Designing an antibody Fv against a heavy-metal-associated domain

The target is a heavy-metal-associated domain-containing protein from Ferrimicrobium acidiphilum, possibly just one domain of it. The binding site is mostly helical. One stretch carries H54, T58, N61, G62 and G65, and another runs from D93 to L102 and includes the acidic E98, E100 and E101. Loop residues such as D49, I66 and G103 lie alongside.

Target sequence: MIIIGKKTQSPRRLLSVAAHNGCGKRGQRIENREGWSLEVRSVELSAMDISCNHCKNTIENGITGIAGVSSVEVDIEAKRVTVVFDESQAKTDAVLAEMEELGYPAEVIAG

Starting design: VH: QVQLQQSGPELVRPGASVKMSCKASGYNFTYYRMHWVKQRPGQALEWIGMIYPGYDQITLNQKFRGKATLNVDKSSNTAYMQLSSLTSEDSAVYYCARMLQRKSYWGQGTTLTVSS VL: DIQMTQSPASLSASVGETVTITCRASENIDNELTWYQQKQGKSPQLLVYNVDKLGEGVPSRFSGSGSGTQFSLKINSLQPEDFGGYFCQHHDLNSATFGGGTKLEVK

Backbone model:
Amino acid sequence: MIIIGKKTQSPRRLLSVAAHNGCGKRGQRIENREGWSLEVRSVELSAMDISCNHCKNTIENGITGIAGVSSVEVDIEAKRVTVVFDESQAKTDAVLAEMEELGYPAEVIAG
Amino acid sequence: QVQLQQSGPELVRPGASVKMSCKASGYNFTYYRMHWVKQRPGQALEWIGMIYPGYDQITLNQKFRGKATLNVDKSSNTAYMQLSSLTSEDSAVYYCARMLQRKSYWGQGTTLTVSS
Amino acid sequence: DIQMTQSPASLSASVGETVTITCRASENIDNELTWYQQKQGKSPQLLVYNVDKLGEGVPSRFSGSGSGTQFSLKINSLQPEDFGGYFCQHHDLNSATFGGGTKLEVK
Repeated sequence: MIIIGKKTQSPRRLLSVAAHNGCGKRGQRIENREGWSLEVRSVELSAMDISCNHCKNTIENGITGIAGVSSVEVDIEAKRVTVVFDESQAKTDAVLAEMEELGYPAEVIAG
Repeated sequence: QVQLQQSGPELVRPGASVKMSCKASGYNFTYYRMHWVKQRPGQALEWIGMIYPGYDQITLNQKFRGKATLNVDKSSNTAYMQLSSLTSEDSAVYYCARMLQRKSYWGQGTTLTVSS
Repeated sequence: DIQMTQSPASLSASVGETVTITCRASENIDNELTWYQQKQGKSPQLLVYNVDKLGEGVPSRFSGSGSGTQFSLKINSLQPEDFGGYFCQHHDLNSATFGGGTKLEVK
């Protein structure tokens, strides 16, 4: 289980600068006074049961409904889903649970 | 393993209210929707509504607006449904359920009897 | 509001027979059709999802078919444990609608 890292005392590079460079990390790291991360995160998922435009529409409509999600892109041929979300409102595990509820079990692509 | 444990049977009089519970275990309660379903003896299932605990999102079947109220207690992983202004038409078994696309998990049901 | 019309309401059959139960949706629901079995006094059990895909542990004598608005559940070579209630369901993430059910009884 990942634990939110220590707060940084640096100036806030909040959502106003989405290009905060979290090098080598999924998404950018921004910490605030309360210890919450305001990072925008991009995750890539593999979901092998994706096969058609109906699958794509179902996933995009369902995942967009998660609070904090700003974009969803489904690549039917690659069987991949890219989700961009605000880590203060959503978690990767919540996105995975929604994929399961939609009927497209998924896993995070390492890499 | 996923389990949904519902509260015990209720015998109540017309006009009263009742609150029943569904305690979830074996999964992350806040990430999955919880549905409530009514079944009168020998009759079809009726969908009452859904609550999504992680986002405090509720959708009710129009037929049950004003009748059913859905809540959760995230700290105890428990969903609640209150039924108000009870009549004999409310006598039924009530289920809580997780309805995933490929799987479903149902509680054992709570029997409500509304009797004069 | 999507309506699900299921038929027949009741059906008598013998062990070893093949039966078919049908479900019609009031509008196109693509492949969002689920079949459940319910034994008397028990919670429903998922049999088939997405029209024709068997749930975990469901015997292959069950099969689903259809698309759009017309759907069927077929039970080949009925076993004693197959007698009970059956119903179709359409649901999306936020709502559900059930068919009226079919009571399958031993002849």

Residues are numbered sequentially along each chain, without an antibody numbering scheme. Binder residues are marked VH or VL, and unmarked ones belong to the target. All structures and outcomes here are computed, so experiments might tell a different story. Each variant is made from the best design so far, called the reference, and compared with it.

What does VH Q101G do in CDR-H3?

Prediction: The variant ranks far better and becomes the reference. Glutamine made a backbone-to-backbone hydrogen bond with target E101 and lay against L102 and G103, whereas glycine only grazes E100 and E101. The pose shifts: VH R33 gains a backbone hydrogen bond to E101, and VH R102 gains one to E100 while giving up its salt bridge to D49. Glycine's flexibility may let the loop settle differently against the acidic helix.

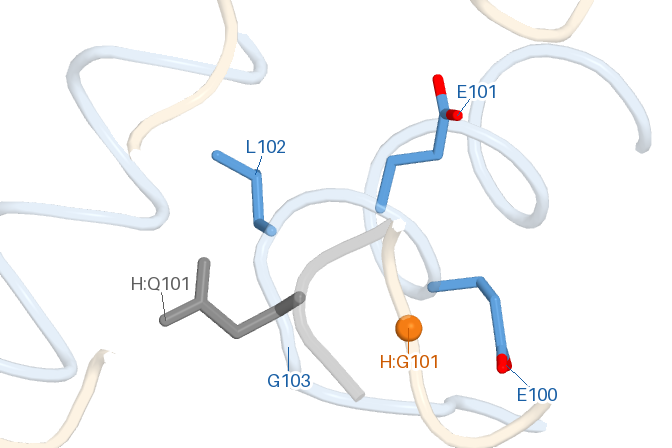
VH Q101G, with the old side chain in gray, the new residue in orange and target E100, E101, L102 and G103 in blue. Here and below, any dashes link polar atoms that lie close in one sampled model; the description keeps to bonds found in a majority of the models.

How does VH Y31K fare in CDR-H1?

Prediction: It ranks far worse. Tyrosine rested on target D93, A94 and A97. Lysine forms a salt bridge with D93 instead, the pose moves, and VH R102 loses its backbone hydrogen bond to E100. An exposed charge pair is probably poor compensation for a ring covering the small alanine side chains.

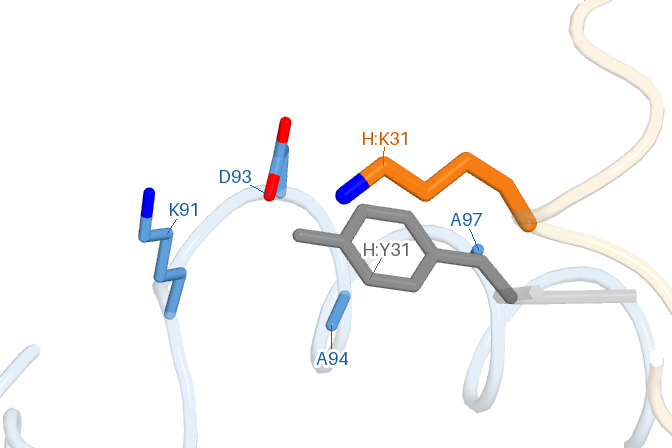
VH Y31K with target K91, D93, A94 and A97.

Over in CDR-L1, what comes of VL D30Y?

Prediction: This one ranks better and is carried forward. Aspartate both touched target H54 and hydrogen-bonded to it, while tyrosine keeps only the packing. A ring may be a better neighbor for the histidine, or shedding a negative charge may help near an acidic site.

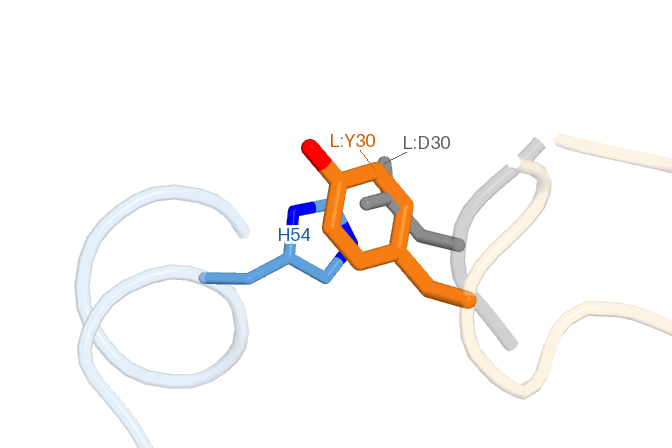
VL D30Y beside target H54.

What if CDR-H1 takes VH Y32R?

Prediction: The design ranks worse. Arginine lies against target A97 and E101 just as tyrosine did, and its charge finds no salt bridge. The contacts do not explain the drop, though a rigid ring may fit here more comfortably.

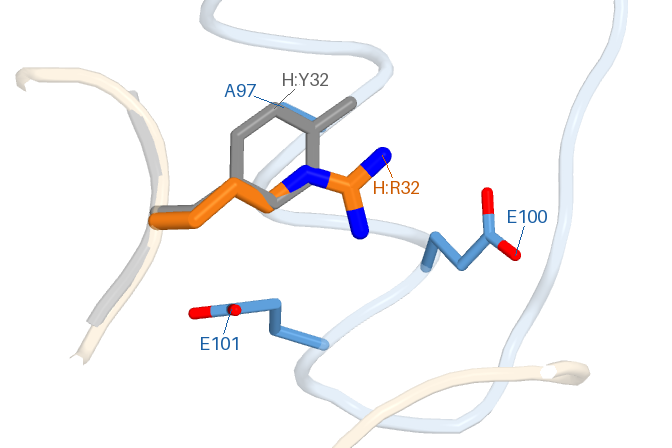
VH Y32R with target A97, E100 and E101.

And VH L100D, in CDR-H3?

Prediction: It ranks worse than the reference. Leucine leaned on target E101, whereas aspartate puts a negative charge close to both E100 and E101. Neighbors adjust, and VH R98 gains a salt bridge to E100 as VH R102 loses its backbone hydrogen bond there. Repulsion between like charges plausibly outweighs the gains.

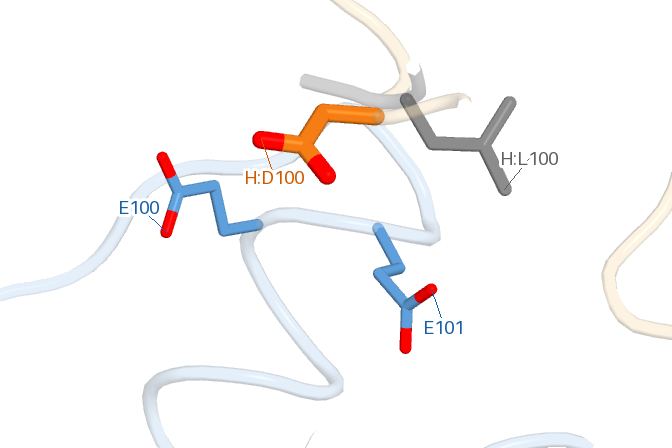
VH L100D with target E100 and E101.

In CDR-H2, what is the effect of VH Y55N?

Prediction: The ranking hardly moves, and the reference stays. Tyrosine covered target I66 and A67 and hydrogen-bonded to the A67 backbone. Asparagine has no lasting contact, and the hydrogen bond from VH Y52 to E98 also goes. These interactions apparently contribute little in this pose.

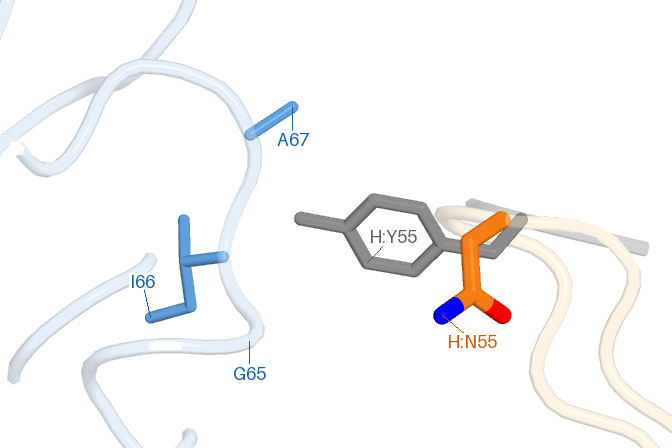
VH Y55N near target G65, I66 and A67.

How about VH Y55I at the same position?

Prediction: It ranks about level with the reference and is not kept. Isoleucine gives up the tyrosine's contacts and merely brushes target G65. With aromatic, polar and aliphatic side chains performing alike, the position seems tolerant in this setting.

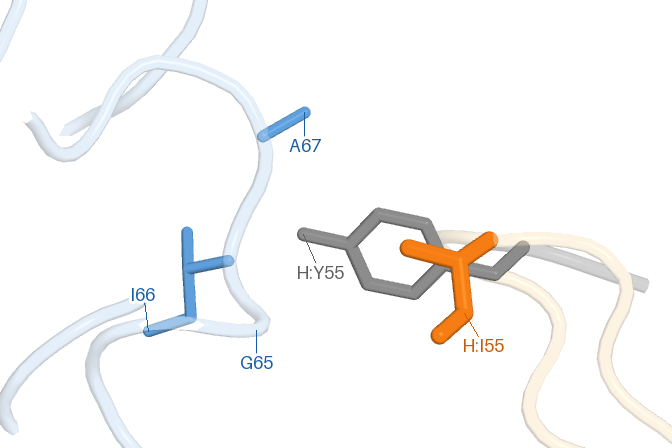
VH Y55I near target G65, I66 and A67.

Where does VL Y30H leave the design?

Prediction: Its rank is essentially unchanged, so tyrosine stays. Histidine sits against target H54 as tyrosine does, although VH Y55 loses touch with I66. Either ring seems to serve.

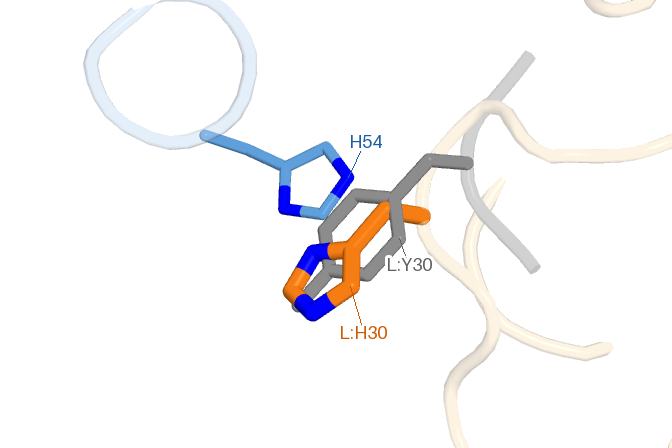
VL Y30H beside target H54.

Back in CDR-H1, what follows from VH R33T?

Prediction: The mutation ranks far worse. Arginine formed salt bridges with both target E98 and E101. Threonine keeps the backbone hydrogen bond to E101 and adds hydrogen bonds to R12 and E101, but the salt bridges vanish and the pose shifts. A short, neutral side chain seems unable to replace that double charge pairing.

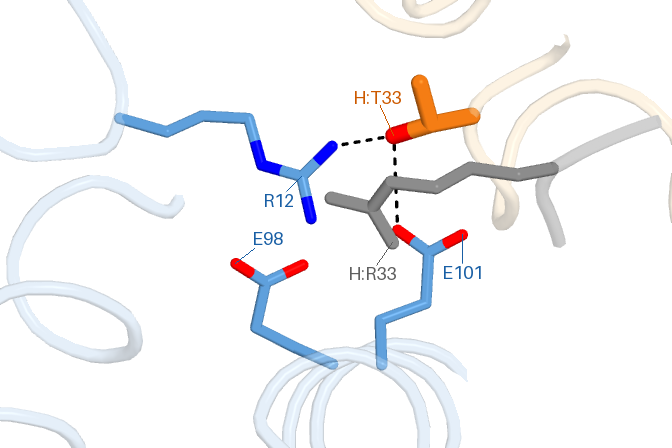
VH R33T with target R12, E98 and E101.

What about VH R33H?

Prediction: Histidine ranks worse. It hydrogen-bonds to target E101 and keeps the backbone bond, but forms neither of arginine's salt bridges. VH Y52 also lets go of E98, and VL L93 of E101. Being shorter and mostly uncharged, histidine probably cannot hold both glutamates.

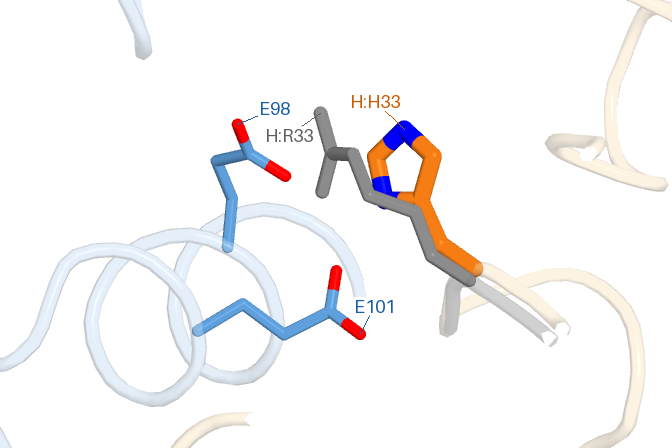
VH R33H with target E98 and E101.

And how does VH R33K compare?

Prediction: It ranks far worse, leaving arginine in place. Lysine is positive too, yet only the backbone hydrogen bond to target E101 survives, and VH R102 loses a salt bridge with E100. Together, the substitutions here suggest that charge alone is insufficient. Arginine's long reach and broad guanidinium group appear to be what engages both acids.

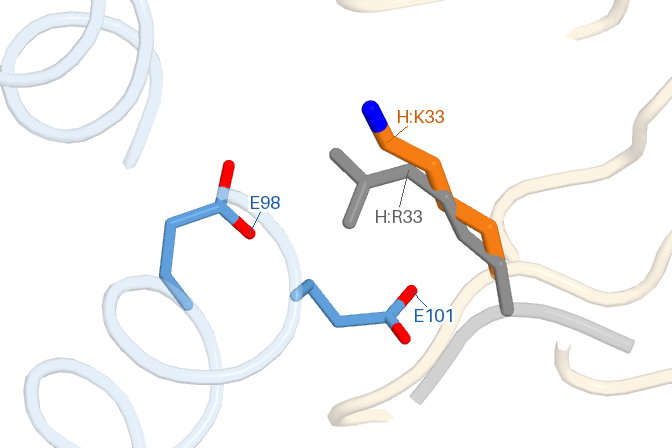
VH R33K with target E98 and E101.

What happens when VH Y55N/G101Q and VL N94Y are made together?

Prediction: The combination ranks better and becomes the reference. In a shifted pose, VH N55 trades tyrosine's contacts with target I66 and A67 for a hydrogen bond to the G65 backbone. VH Q101, the starting residue, regains its backbone bond with E101 and its packing against L102 and G103. VL Y94 in CDR-L3 hydrogen-bonds to N61, where asparagine had no stable partner. VH Y32 and VH L100 also recover contact with E100 as VH R102 releases it.

No single mutation can take the credit. VH Y55N alone made little difference, and glycine earlier ranked far above glutamine at VH 101, so the value of these residues probably depends on their surroundings.

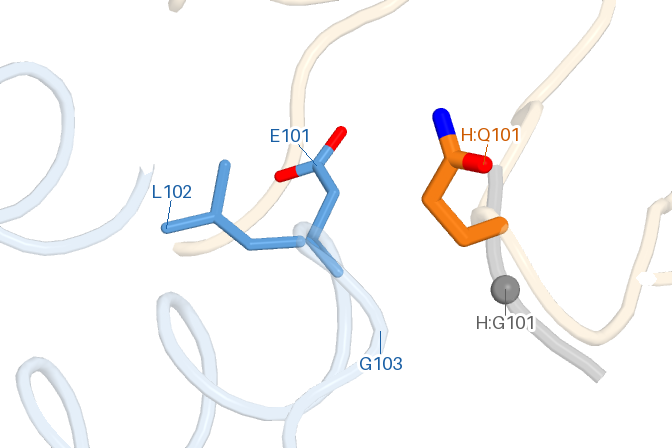
VH G101Q with target E101, L102 and G103, the old binder laid onto the new pose.

From there, what does VH N55H do?

Prediction: The result ranks far worse. Histidine loses asparagine's hydrogen bond to the target G65 backbone and only skims A67. The pose changes, and VH Q101 loses its backbone bond with E101. Since this position previously accepted tyrosine, size alone is an unlikely explanation. Asparagine's bond may matter specifically in the newer arrangement.

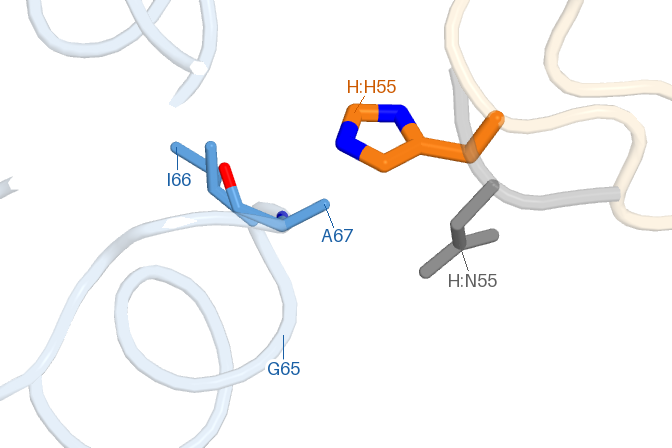
VH N55H near target G65, I66 and A67.

What is the outcome of VL Y94S?

Prediction: There is no clear change in rank, and tyrosine is retained. Serine drops the hydrogen bond to target N61 without finding another partner, and VL L93 leaves G62 as the pose shifts. The N61 bond therefore looks dispensable.

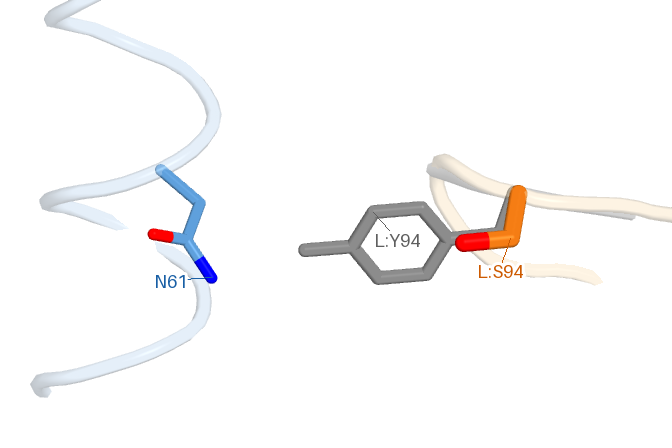
VL Y94S near target N61.

How does VL Y30H fare in the present reference?

Prediction: The two rank much the same, so the reference stands. Histidine preserves tyrosine's packing on target H54 and adds a hydrogen bond to it. As with the starting aspartate, hydrogen bonding to H54 from this position brings no evident advantage.

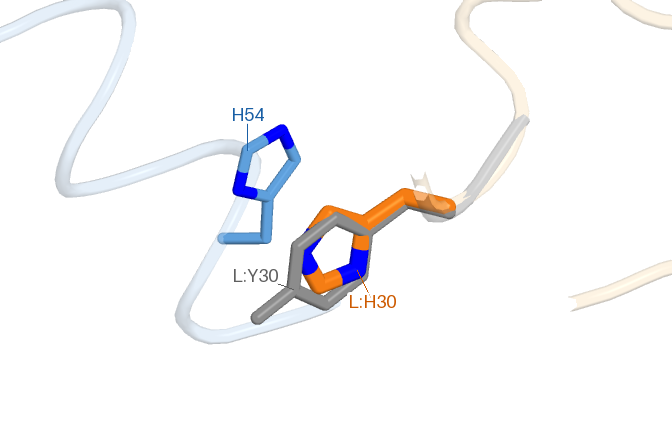
VL Y30H beside target H54, the old binder laid onto the new pose.

The best design overall is thus the reference reached with VH Y55N/G101Q and VL N94Y. Because VH 101 has returned to glutamine, it differs from the start only by VH Y55N and VL D30Y/N94Y. It ranks far better than the starting design, and its interface is predicted with confidence.

Final design: VH: QVQLQQSGPELVRPGASVKMSCKASGYNFTYYRMHWVKQRPGQALEWIGMIYPGNDQITLNQKFRGKATLNVDKSSNTAYMQLSSLTSEDSAVYYCARMLQRKSYWGQGTTLTVSS VL: DIQMTQSPASLSASVGETVTITCRASENIYNELTWYQQKQGKSPQLLVYNVDKLGEGVPSRFSGSGSGTQFSLKINSLQPEDFGGYFCQHHDLYSATFGGGTKLEVK

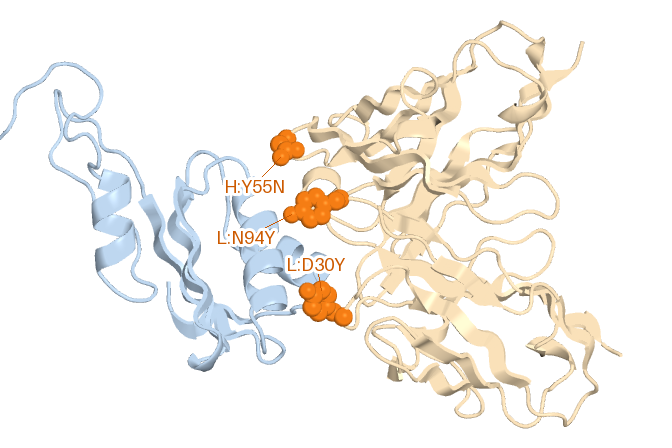
The whole final complex, with the target in pale blue, the binder in pale orange and side chains that differ from the start as orange spheres.

So what does this target want from a binder? The predictions favor an interface centered on its acidic helix, with arginine at VH 33 pairing with E98 and E101. They favor tyrosine at VH 31 over D93, A94 and A97, tyrosine at VH 32 against A97 and the nearby glutamates, and leucine at VH 100 beside E100 and E101. Next to H54, VL 30 does well with a ring, either tyrosine or histidine.

Other preferences depend on the modelled pose. In the final one, VH N55 bonds to the G65 backbone and VH Q101 to the E101 backbone, while VL 94 accepts tyrosine or serine. The predictions argue against an acid at VH 100, histidine at VH 55 in this pose, replacing VH R33 even with lysine, and trading the VH 31 or VH 32 ring for a positive charge, however acidic the surface opposite.